# Editing a minibinder against a lactococcal helix-turn-helix protein

One lysine on a target helix sat ringed by aspartates from the starting design, a 76-residue minibinder. The target was the insertion element IS150 protein InsJ-like helix-turn-helix domain-containing protein from an unclassified Lactococcus, possibly just one domain of it.

Target: MRSFLMVKYSYELKRQVIQDYLEGLGGYKKLAQKYGLPTKSIILQWLNVYEYYGFEGLKRKRKKRTYSREFKLNAVEYYLSKDISYCEAANQLDIDAPTLLTAWVLKYNKYGTNAFRNNGKRQL

Starting binder: SLKYDIIPVKLGSHPSYFVLFEDDNGFIFAAFVQIDDDGDYHVEVVDPDAEEYLSEEEIEEYKNLAKELLKKYLAQ

The predicted pose of the binder on its target:
């Protein structure tokens, strides 16, 4: 049982909104109003998922997952050793979002193997 | 002292950027900023643990700062 639930939207709603957007039936503001969504940023988030993983990505439930330091280092090394996109690498490694992997790579580029040490400290 | 980097990334069809903040003690915050078709800026918090060391007010301040810094960067 999950410790909490975010506001959920059905796959069918997400698909319909994205389909309307792709067909040119309105911009983000108009579609948010049409479907009673609290902000247009929600539609951008769904469009990102669609662009990363297709409609199948919109069926995925967002998992609340923590990642160990070693997992993050291995993911970065995997990405850097391959000639693939962040989206492809994140999907292959079952990382919730490509933005997570991208952030880990950027931190690694800046701090090297120390990128993820002491991340539990107040400044980390 | 507070430092930042703006890093363009390819993560879909919209202009997308990471804005990274750090101080003398190291990394603080990462924001993912996208510009929608209307030219409006959207900021997503990338670090899921940010609330463990930043207040909600501090997070909103960094999000707003990331947006303003990116606007300035793109105007140059």
């Amino acid at each position: 049982m999950r410790s909490f639930l975010m506001v959920k939207y059905s796959y069918e709603l997400k698909r319909q909104v994205i389909q309307d957007y792709l067909e040119g039936l309105g911009g983000y503001k108009k579609l948010a109003q049409k479907y009673g969504l609290p902000t247009k940023s929600i539609i951008l988030q769904w469009l990102n998922v669609y662009e990363y993983y297709g409609f199948e990505g919109l069926k995925r439930k967002r998992k609340k997952r923590t990642y160990s330091r070693e997992f993050k280092l291995n993911a970065v090394e995997y990405y850097l050793s391959k000639d693939i996109s962040y989206c492809e690498a994140a999907n292959q490694l079952d990382i919730d979002a490509p933005t997570l992997l991208t952030a880990w790579v950027l931190k690694y580029n800046k701090y090297g193997t120390n990128a993820f040490r002491n991340n539990g400290k107040r400044q980390l | 002292s507070l430092k930042y980097d703006i890093i363009p990334v390819k993560l879909g069809s919209h202009p997308s950027y990471f804005v990274l903040f750090e101080d003398d003690n190291g990394f603080i915050f990462a924001a993912f900023v996208q510009i929608d078709d209307d030219g409006d800026y959207h900021v997503e918090v990338v670090d899921p643990d940010a609330e463990e060391y930043l207040s909600e007010e501090e997070i909103e301040e960094y999000k707003n700062l990331a947006k303003e810094l990116l606007k300035k960067y793109l105007a140059q």

Every structure here was predicted, and every binding verdict was computed from those structures, not measured. Each candidate was compared with the parent sequence, the best design so far, and only improvements were carried forward. Below, edited residues are the binder's and their partners are the target's.

## p.Asp5Tyr/p.Leu11Ile

Asp5, on the first strand, formed a salt bridge with Lys110, while loop residue Leu11 lay against Tyr52, Tyr86 and Thr99. Introduced into the parent sequence, the pair produced a loss in predicted binding. Tyr5 hydrogen-bonded to Lys110 without pairing charges, and Ile11 missed Tyr86. Either could have been costly.

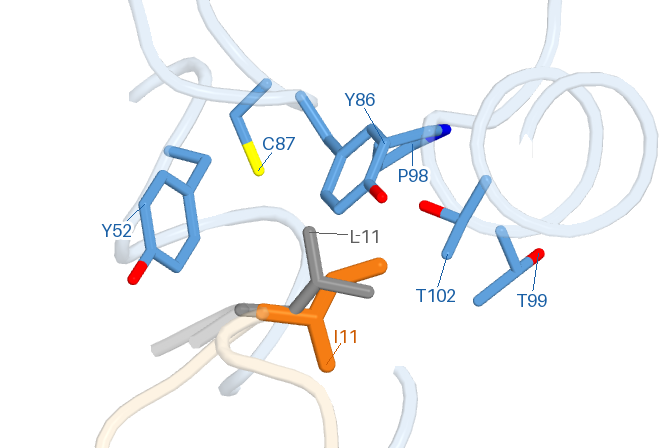
p.Leu11Ile near Tyr52, Tyr86 and Thr99, with the old side chain gray, the new one orange and target residues blue. Here and below, any dashes link polar atoms that lie close in one sampled model; the discussion ignores those that don't recur across predictions.

## p.Phe18Gly/p.Ile28Val

Phe18, on the second strand, covered Thr99, Thr102, Ala103 and Leu106; Ile28, on the third, had no lasting partner. Here the edits lowered predicted binding. Val28 reached Lys107 and Tyr111, but Gly18 only grazed Leu106, probably leaving a hydrophobic patch bare.

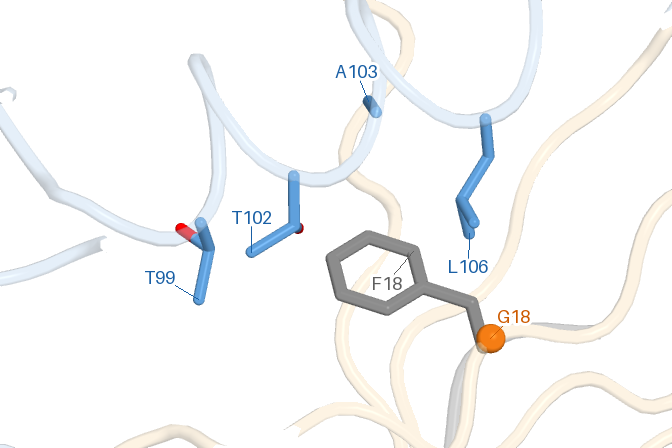
p.Phe18Gly beside Thr99, Thr102, Ala103 and Leu106.

## p.Leu11Tyr/p.Phe27Trp

Leu11 was changed again, with third-strand Phe27, which rested on Lys107 and Tyr111. Checked in silico, this looked like a downgrade. Trp27 added Gly120, while Tyr11 traded Tyr86 for Pro98, perhaps because its ring fitted the leucine's niche poorly.

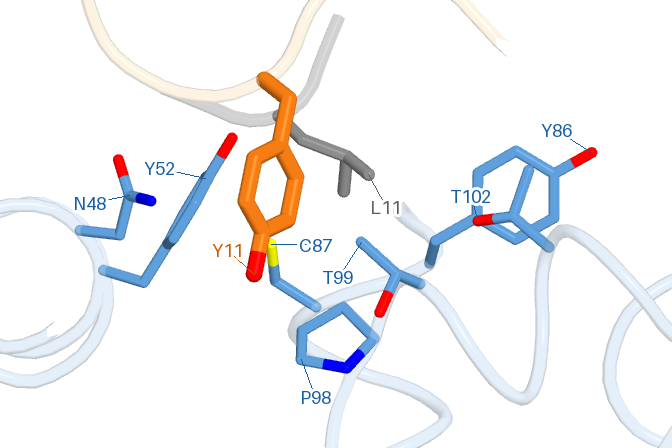
p.Leu11Tyr among Tyr52, Tyr86, Pro98 and Thr99.

## p.His14Met/p.Phe27Trp

Trp27 returned, with an edit to loop residue His14, which hydrogen-bonded to the target's Tyr28 and touched Leu44 and Leu47. In the parent sequence, these produced no net change in predicted binding. Met14 packed against that tyrosine and Leu44, and Trp27 stayed on Lys107 and Tyr111. This cast suspicion on Tyr11 in the previous candidate.

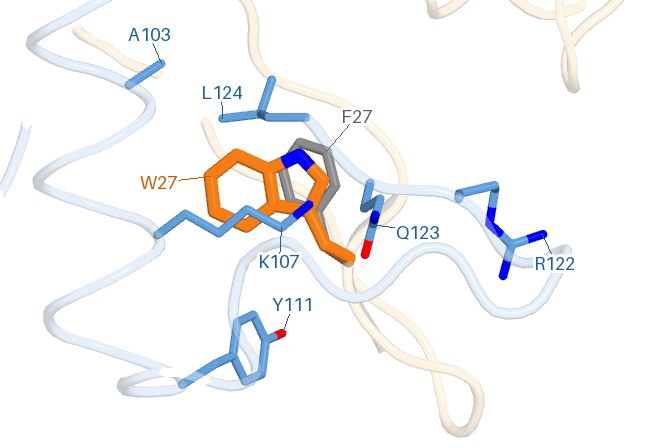
p.Phe27Trp near Lys107 and Tyr111.

## p.Asp5Glu/p.Val46Lys

Asp5 paired with Lys110, and loop residue Val46 leaned on Leu100. Here the edits weakened modelled binding. The binder shifted, Glu5 switched to Lys107, and Lys46 merely brushed Thr99. A long, charged side chain may have suited the nonpolar spot badly.

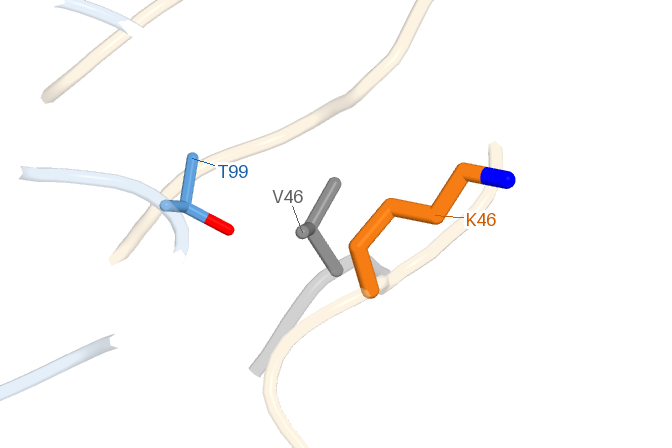
p.Val46Lys near Thr99, with the old binder laid onto the new pose.

## p.Gly12His/p.Asp38Gln

Both positions lay in loops: Gly12 skimmed Glu51 and Tyr52, and Asp38 formed a salt bridge with Lys40. In silico, the pair looked like a major downgrade. No reliable placement emerged for the binder, so crowding by histidine and the lost charge remained guesses.

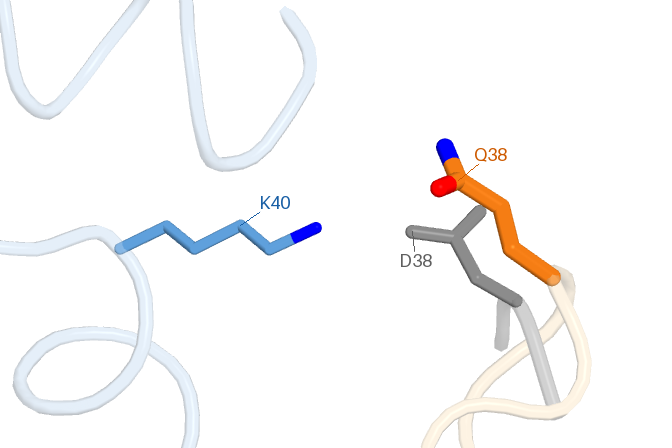
p.Asp38Gln beside Lys40.

## p.Gly12Thr/p.Gly26His

Gly12 was edited again, alongside third-strand Gly26, which hardly reached Tyr111. Introduced together, they produced a gain in predicted binding and became the parent sequence. Thr12 settled against Asn48, Glu51 and Tyr52, and His26 met Asn119. Both plausibly filled space that glycine had left empty.

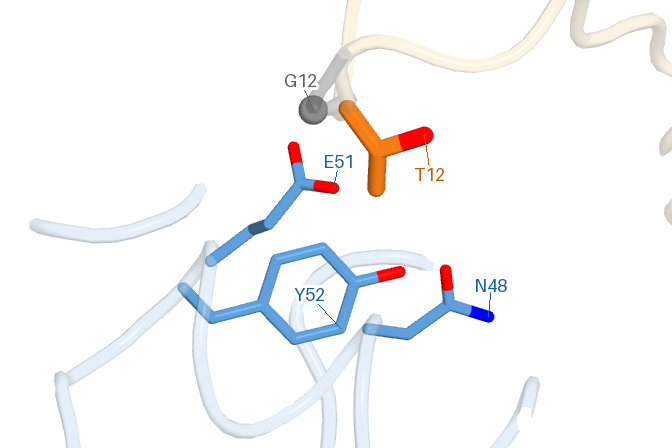
p.Gly12Thr against Asn48, Glu51 and Tyr52.

## p.Ile28Glu/p.Asp49Glu

Ile28 only grazed Arg122, and Asp49, on the first helix, fell just short of Lys72. Here the edits raised predicted binding, and both were kept. Glu28 formed a salt bridge with Lys107 and hydrogen bonds with Phe116 and Asn118. Glu49, one carbon longer than aspartate, paired with Lys72. Acids able to reach these lysines probably helped.

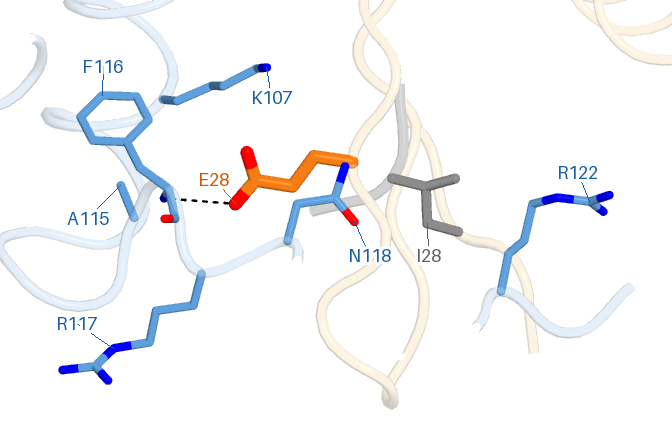
p.Ile28Glu among Lys107, Phe116 and Asn118.

## p.Glu28Thr/p.Glu44Tyr

Glu28 held Lys107, Phe116 and Asn118, while fourth-strand Glu44 barely met Arg62 and Thr99. The computed result looked like a wash. Thr28 hydrogen-bonded to Lys107 and touched Tyr111, and Tyr44 found Gln45, perhaps offsetting the lost salt bridge.

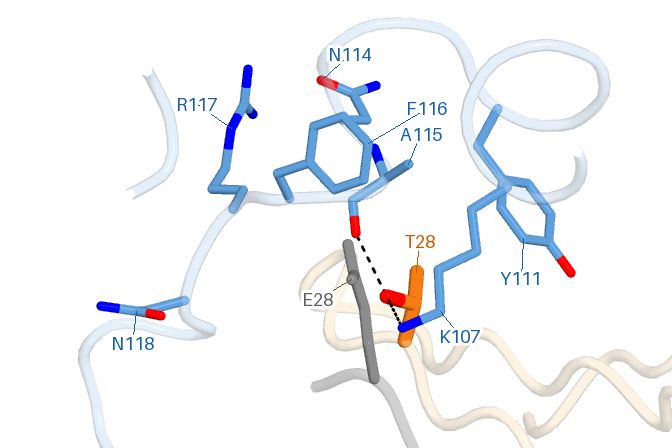
p.Glu28Thr near Lys107 and Tyr111.

## p.Glu22Asp/p.Tyr53Leu

Second-strand Glu22 hydrogen-bonded to Tyr111, and loop residue Tyr53 to the backbone of Asn118. In the parent sequence, the edits produced no net change in predicted binding. Asp22 preserved its bond, while Leu53 lay against Gly120 and Lys121. Packing apparently could substitute for a hydrogen bond there.

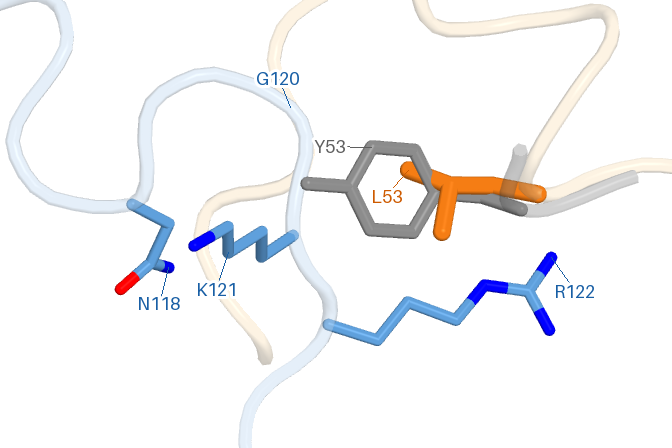
p.Tyr53Leu near Asn118, Gly120 and Lys121.

## p.Phe18Tyr/p.Phe32Tyr

Phe18 covered its patch from Thr99 to Leu106, and third-strand Phe32 touched Thr99. Here the added hydroxyls kept predicted binding steady. Both rings held their partners, and Tyr18 also hydrogen-bonded to the backbone of Thr99. The rings seemed to matter more than their tips.

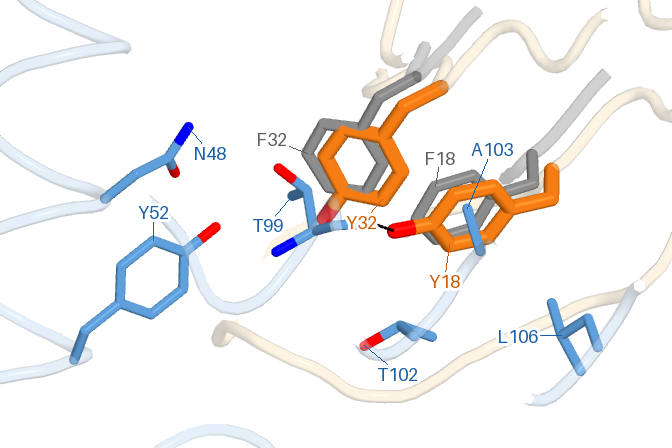
p.Phe18Tyr/p.Phe32Tyr around Thr99, Thr102, Ala103 and Leu106.

## p.Asp23Ile/p.Tyr62Gln

Second-strand Asp23 hydrogen-bonded to the backbone of Gln123, and Tyr62, on the second helix, rested on Arg122. Checked in silico, the pair looked like an even trade. Both contacts faded, but the binder's Glu28 gained Lys110 and Tyr111, possibly compensating.

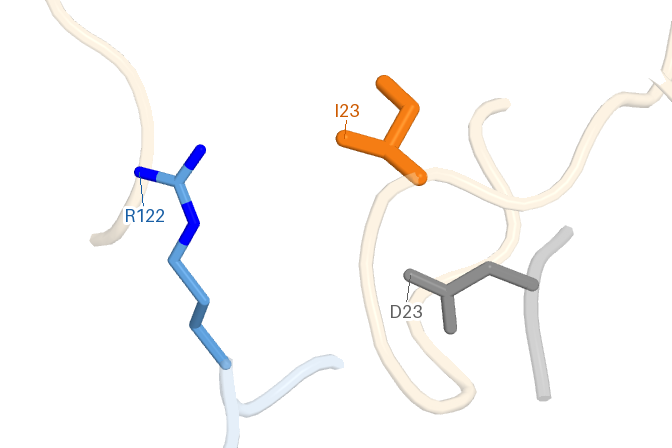
p.Asp23Ile near Arg122, with the old binder laid onto the new pose.

## p.Glu28Tyr/p.Leu54Phe

Glu28 still held Lys107, Phe116 and Asn118; loop residue Leu54 skimmed Arg122. Introduced into the parent sequence, the edits produced a predicted gain and were carried forward. Tyr28 packed against Tyr111 and Ala115, with a backbone hydrogen bond to Lys107, and the binder's Leu20 gained Leu106 and Tyr111. Phe54 stayed marginal, making Tyr28 the likelier contributor, though it was never tested alone.

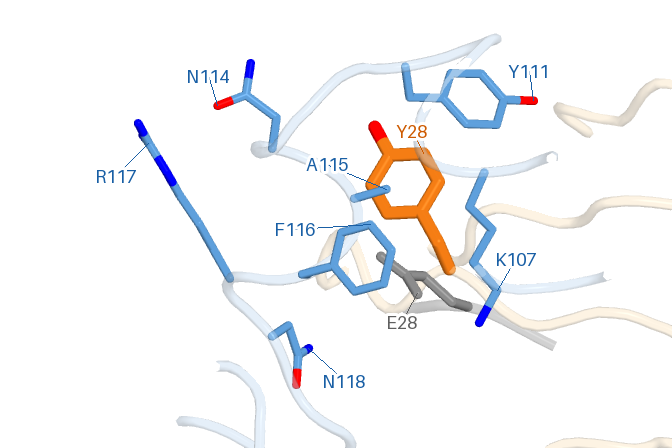
p.Glu28Tyr among Lys107, Tyr111 and Ala115.

## p.Asp5Glu/p.Val46Leu

Asp5 paired with Lys110, while Val46 now lightly touched Thr99, Leu100 and Ala103. Here the edits sharply lowered predicted binding. The binder shifted, Glu5 had no stable partner, and Leu46 only brushed Thr99. The binder's Leu11 also lost Tyr86 and Thr102. Extra bulk at position 46 may have displaced the interface.

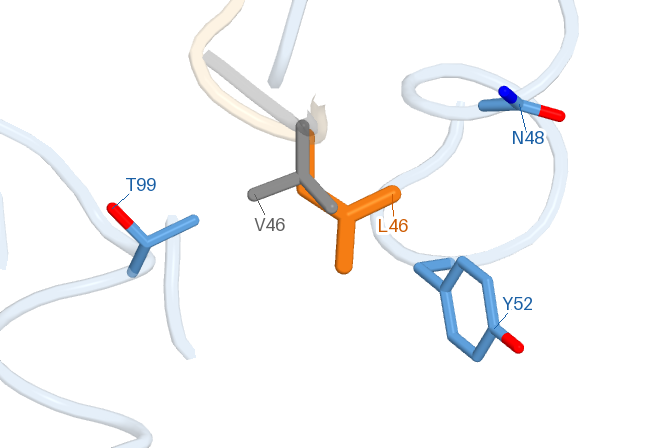
p.Val46Leu near Thr99, with the old binder laid onto the new pose.

## p.Asp47Leu/p.Glu58Asp

Loop residue Asp47 formed a salt bridge with Lys107, as second-helix Glu58 did with Arg122. In silico, this looked like a step down. The binder moved, Leu47 touched Ala103, and the shorter Asp58 held nothing. Losing both charge pairs probably outweighed the bonds gained elsewhere.

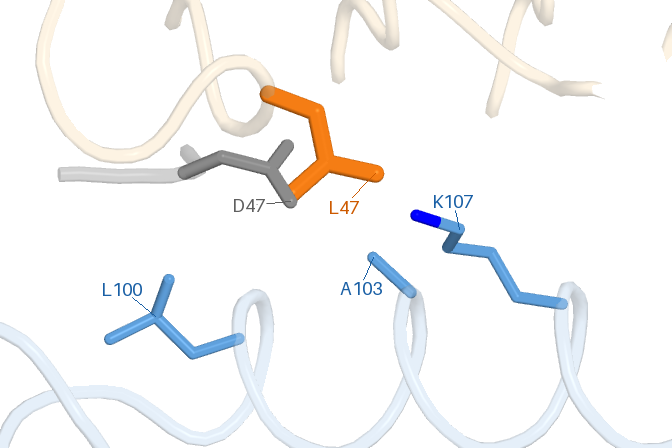
p.Asp47Leu near Ala103 and Lys107.

## p.Leu11Ile/p.Tyr28Phe

Leu11 sat against Tyr86, Thr99 and Thr102, and the binder's Tyr28 against Tyr111 and Ala115. In the parent sequence, the pair produced a loss in predicted binding. Ile11 again missed Tyr86, touching Tyr52, Pro98 and Thr99, while Phe28 made no lasting contact. Isoleucine's earlier branch point may fit poorly, though Phe28 could share the blame.

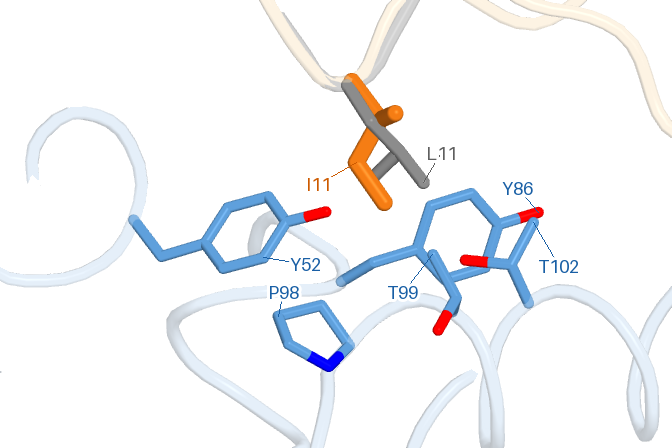
p.Leu11Ile among Tyr52, Tyr86, Pro98 and Thr99.

## p.Leu11Gly/p.Asp36His

Leu11 occupied the same niche, and third-strand Asp36 paired with Lys40 while touching the target's Tyr28. Here the edits cut predicted binding steeply. The binder adopted a different pose, with neither new residue engaged. Removing a hydrophobic anchor and a charge pair together was the likely cause.

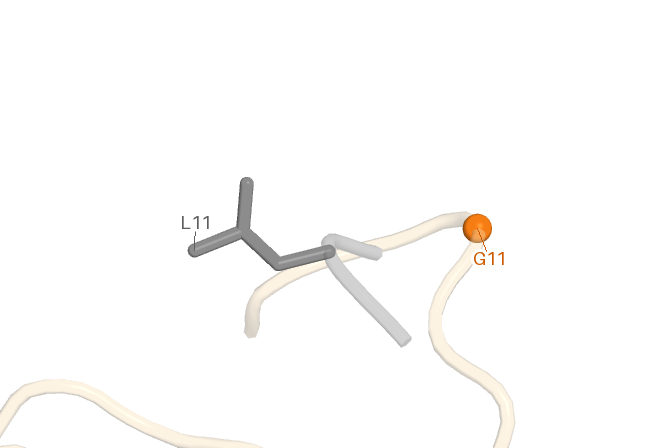
p.Leu11Gly, with the old binder laid onto the new pose and no target residue close enough to draw.

## p.Phe18Ile/p.Phe32Gln

Both phenylalanines touched Thr99, with Phe18 extending over Thr102, Ala103 and Leu106. Checked in silico, the pair looked like a severe downgrade. Gln32 kept Thr99 but Ile18 lost it, and the binder's Leu20 left Leu106. Since tyrosines had been tolerated, broad aromatic surface probably mattered in at least one position.

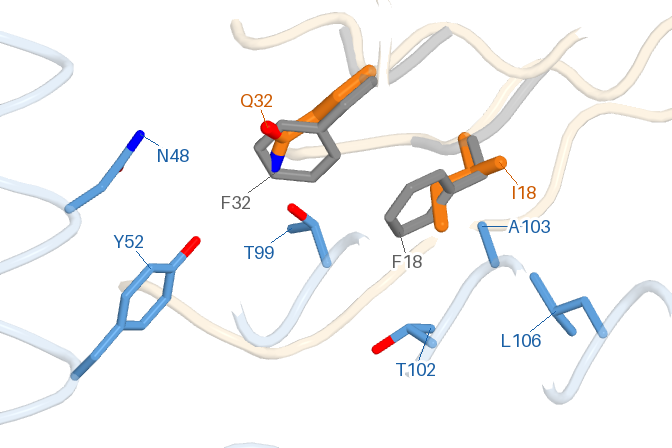
p.Phe18Ile/p.Phe32Gln around Thr99, Thr102, Ala103 and Leu106.

## p.Asp5Glu/p.Tyr28Ser

Asp5 paired with Lys110, and the binder's Tyr28 met Lys107, Tyr111 and Ala115. Introduced into the parent sequence, these produced no net change in predicted binding. Glu5 kept the salt bridge, pointing to position 46 in the earlier p.Asp5Glu losses. Ser28 touched only Lys107, but the binder's Glu22 and His26 engaged Arg117, perhaps making up the difference.

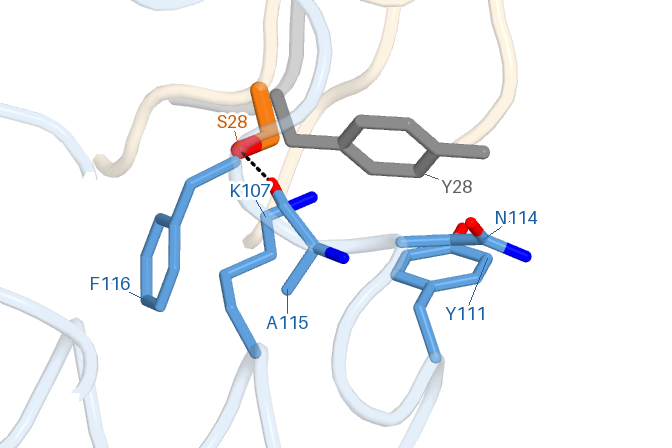
p.Tyr28Ser near Lys107, Tyr111 and Ala115.

## What this target wanted

The best design carried p.Gly12Thr/p.Gly26His/p.Glu28Tyr/p.Asp49Glu/p.Leu54Phe, with position 28 having started as isoleucine. Its predicted binding was far better than the starting design's, and its interface was modelled confidently.

Final binder: SLKYDIIPVKLTSHPSYFVLFEDDNHFYFAAFVQIDDDGDYHVEVVDPEAEEYFSEEEIEEYKNLAKELLKKYLAQ

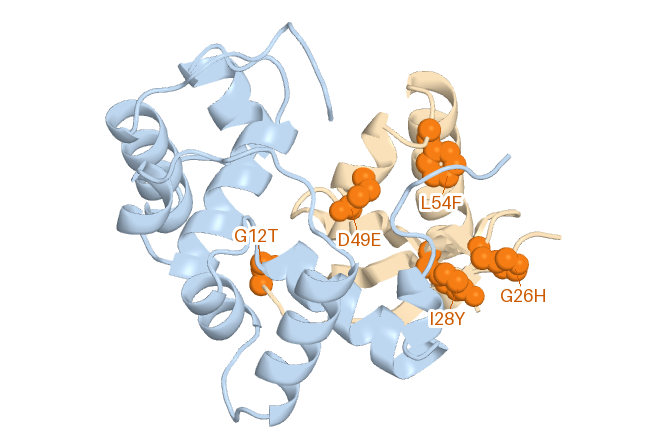
The final complex, with the target pale blue, the binder pale orange and side chains that differ from the start as orange spheres.

The predictions favored a nonpolar core against the target's helix from Thr99 to Leu106: leucine at binder position 11, reaching Tyr86, and aromatic rings at 18 and 32. Threonine suited position 12, beside the target's Asn48 and Tyr52. Tyrosine served well at 28, although serine was tolerated.

Around that core, they favored acids facing the target's basic residues: Asp36, Asp38 and Asp40 at Lys40, aspartate or glutamate at position 5 for Lys110, Asp47 at Lys107, Glu49 at Lys72 and Glu58 at Arg122.

Because edits came in pairs, these preferences remained inferences. The predictions argued against replacing the binder's Leu11, enlarging Val46, removing the rings at 18 and 32, or neutralizing the acids that faced the target's Lys40.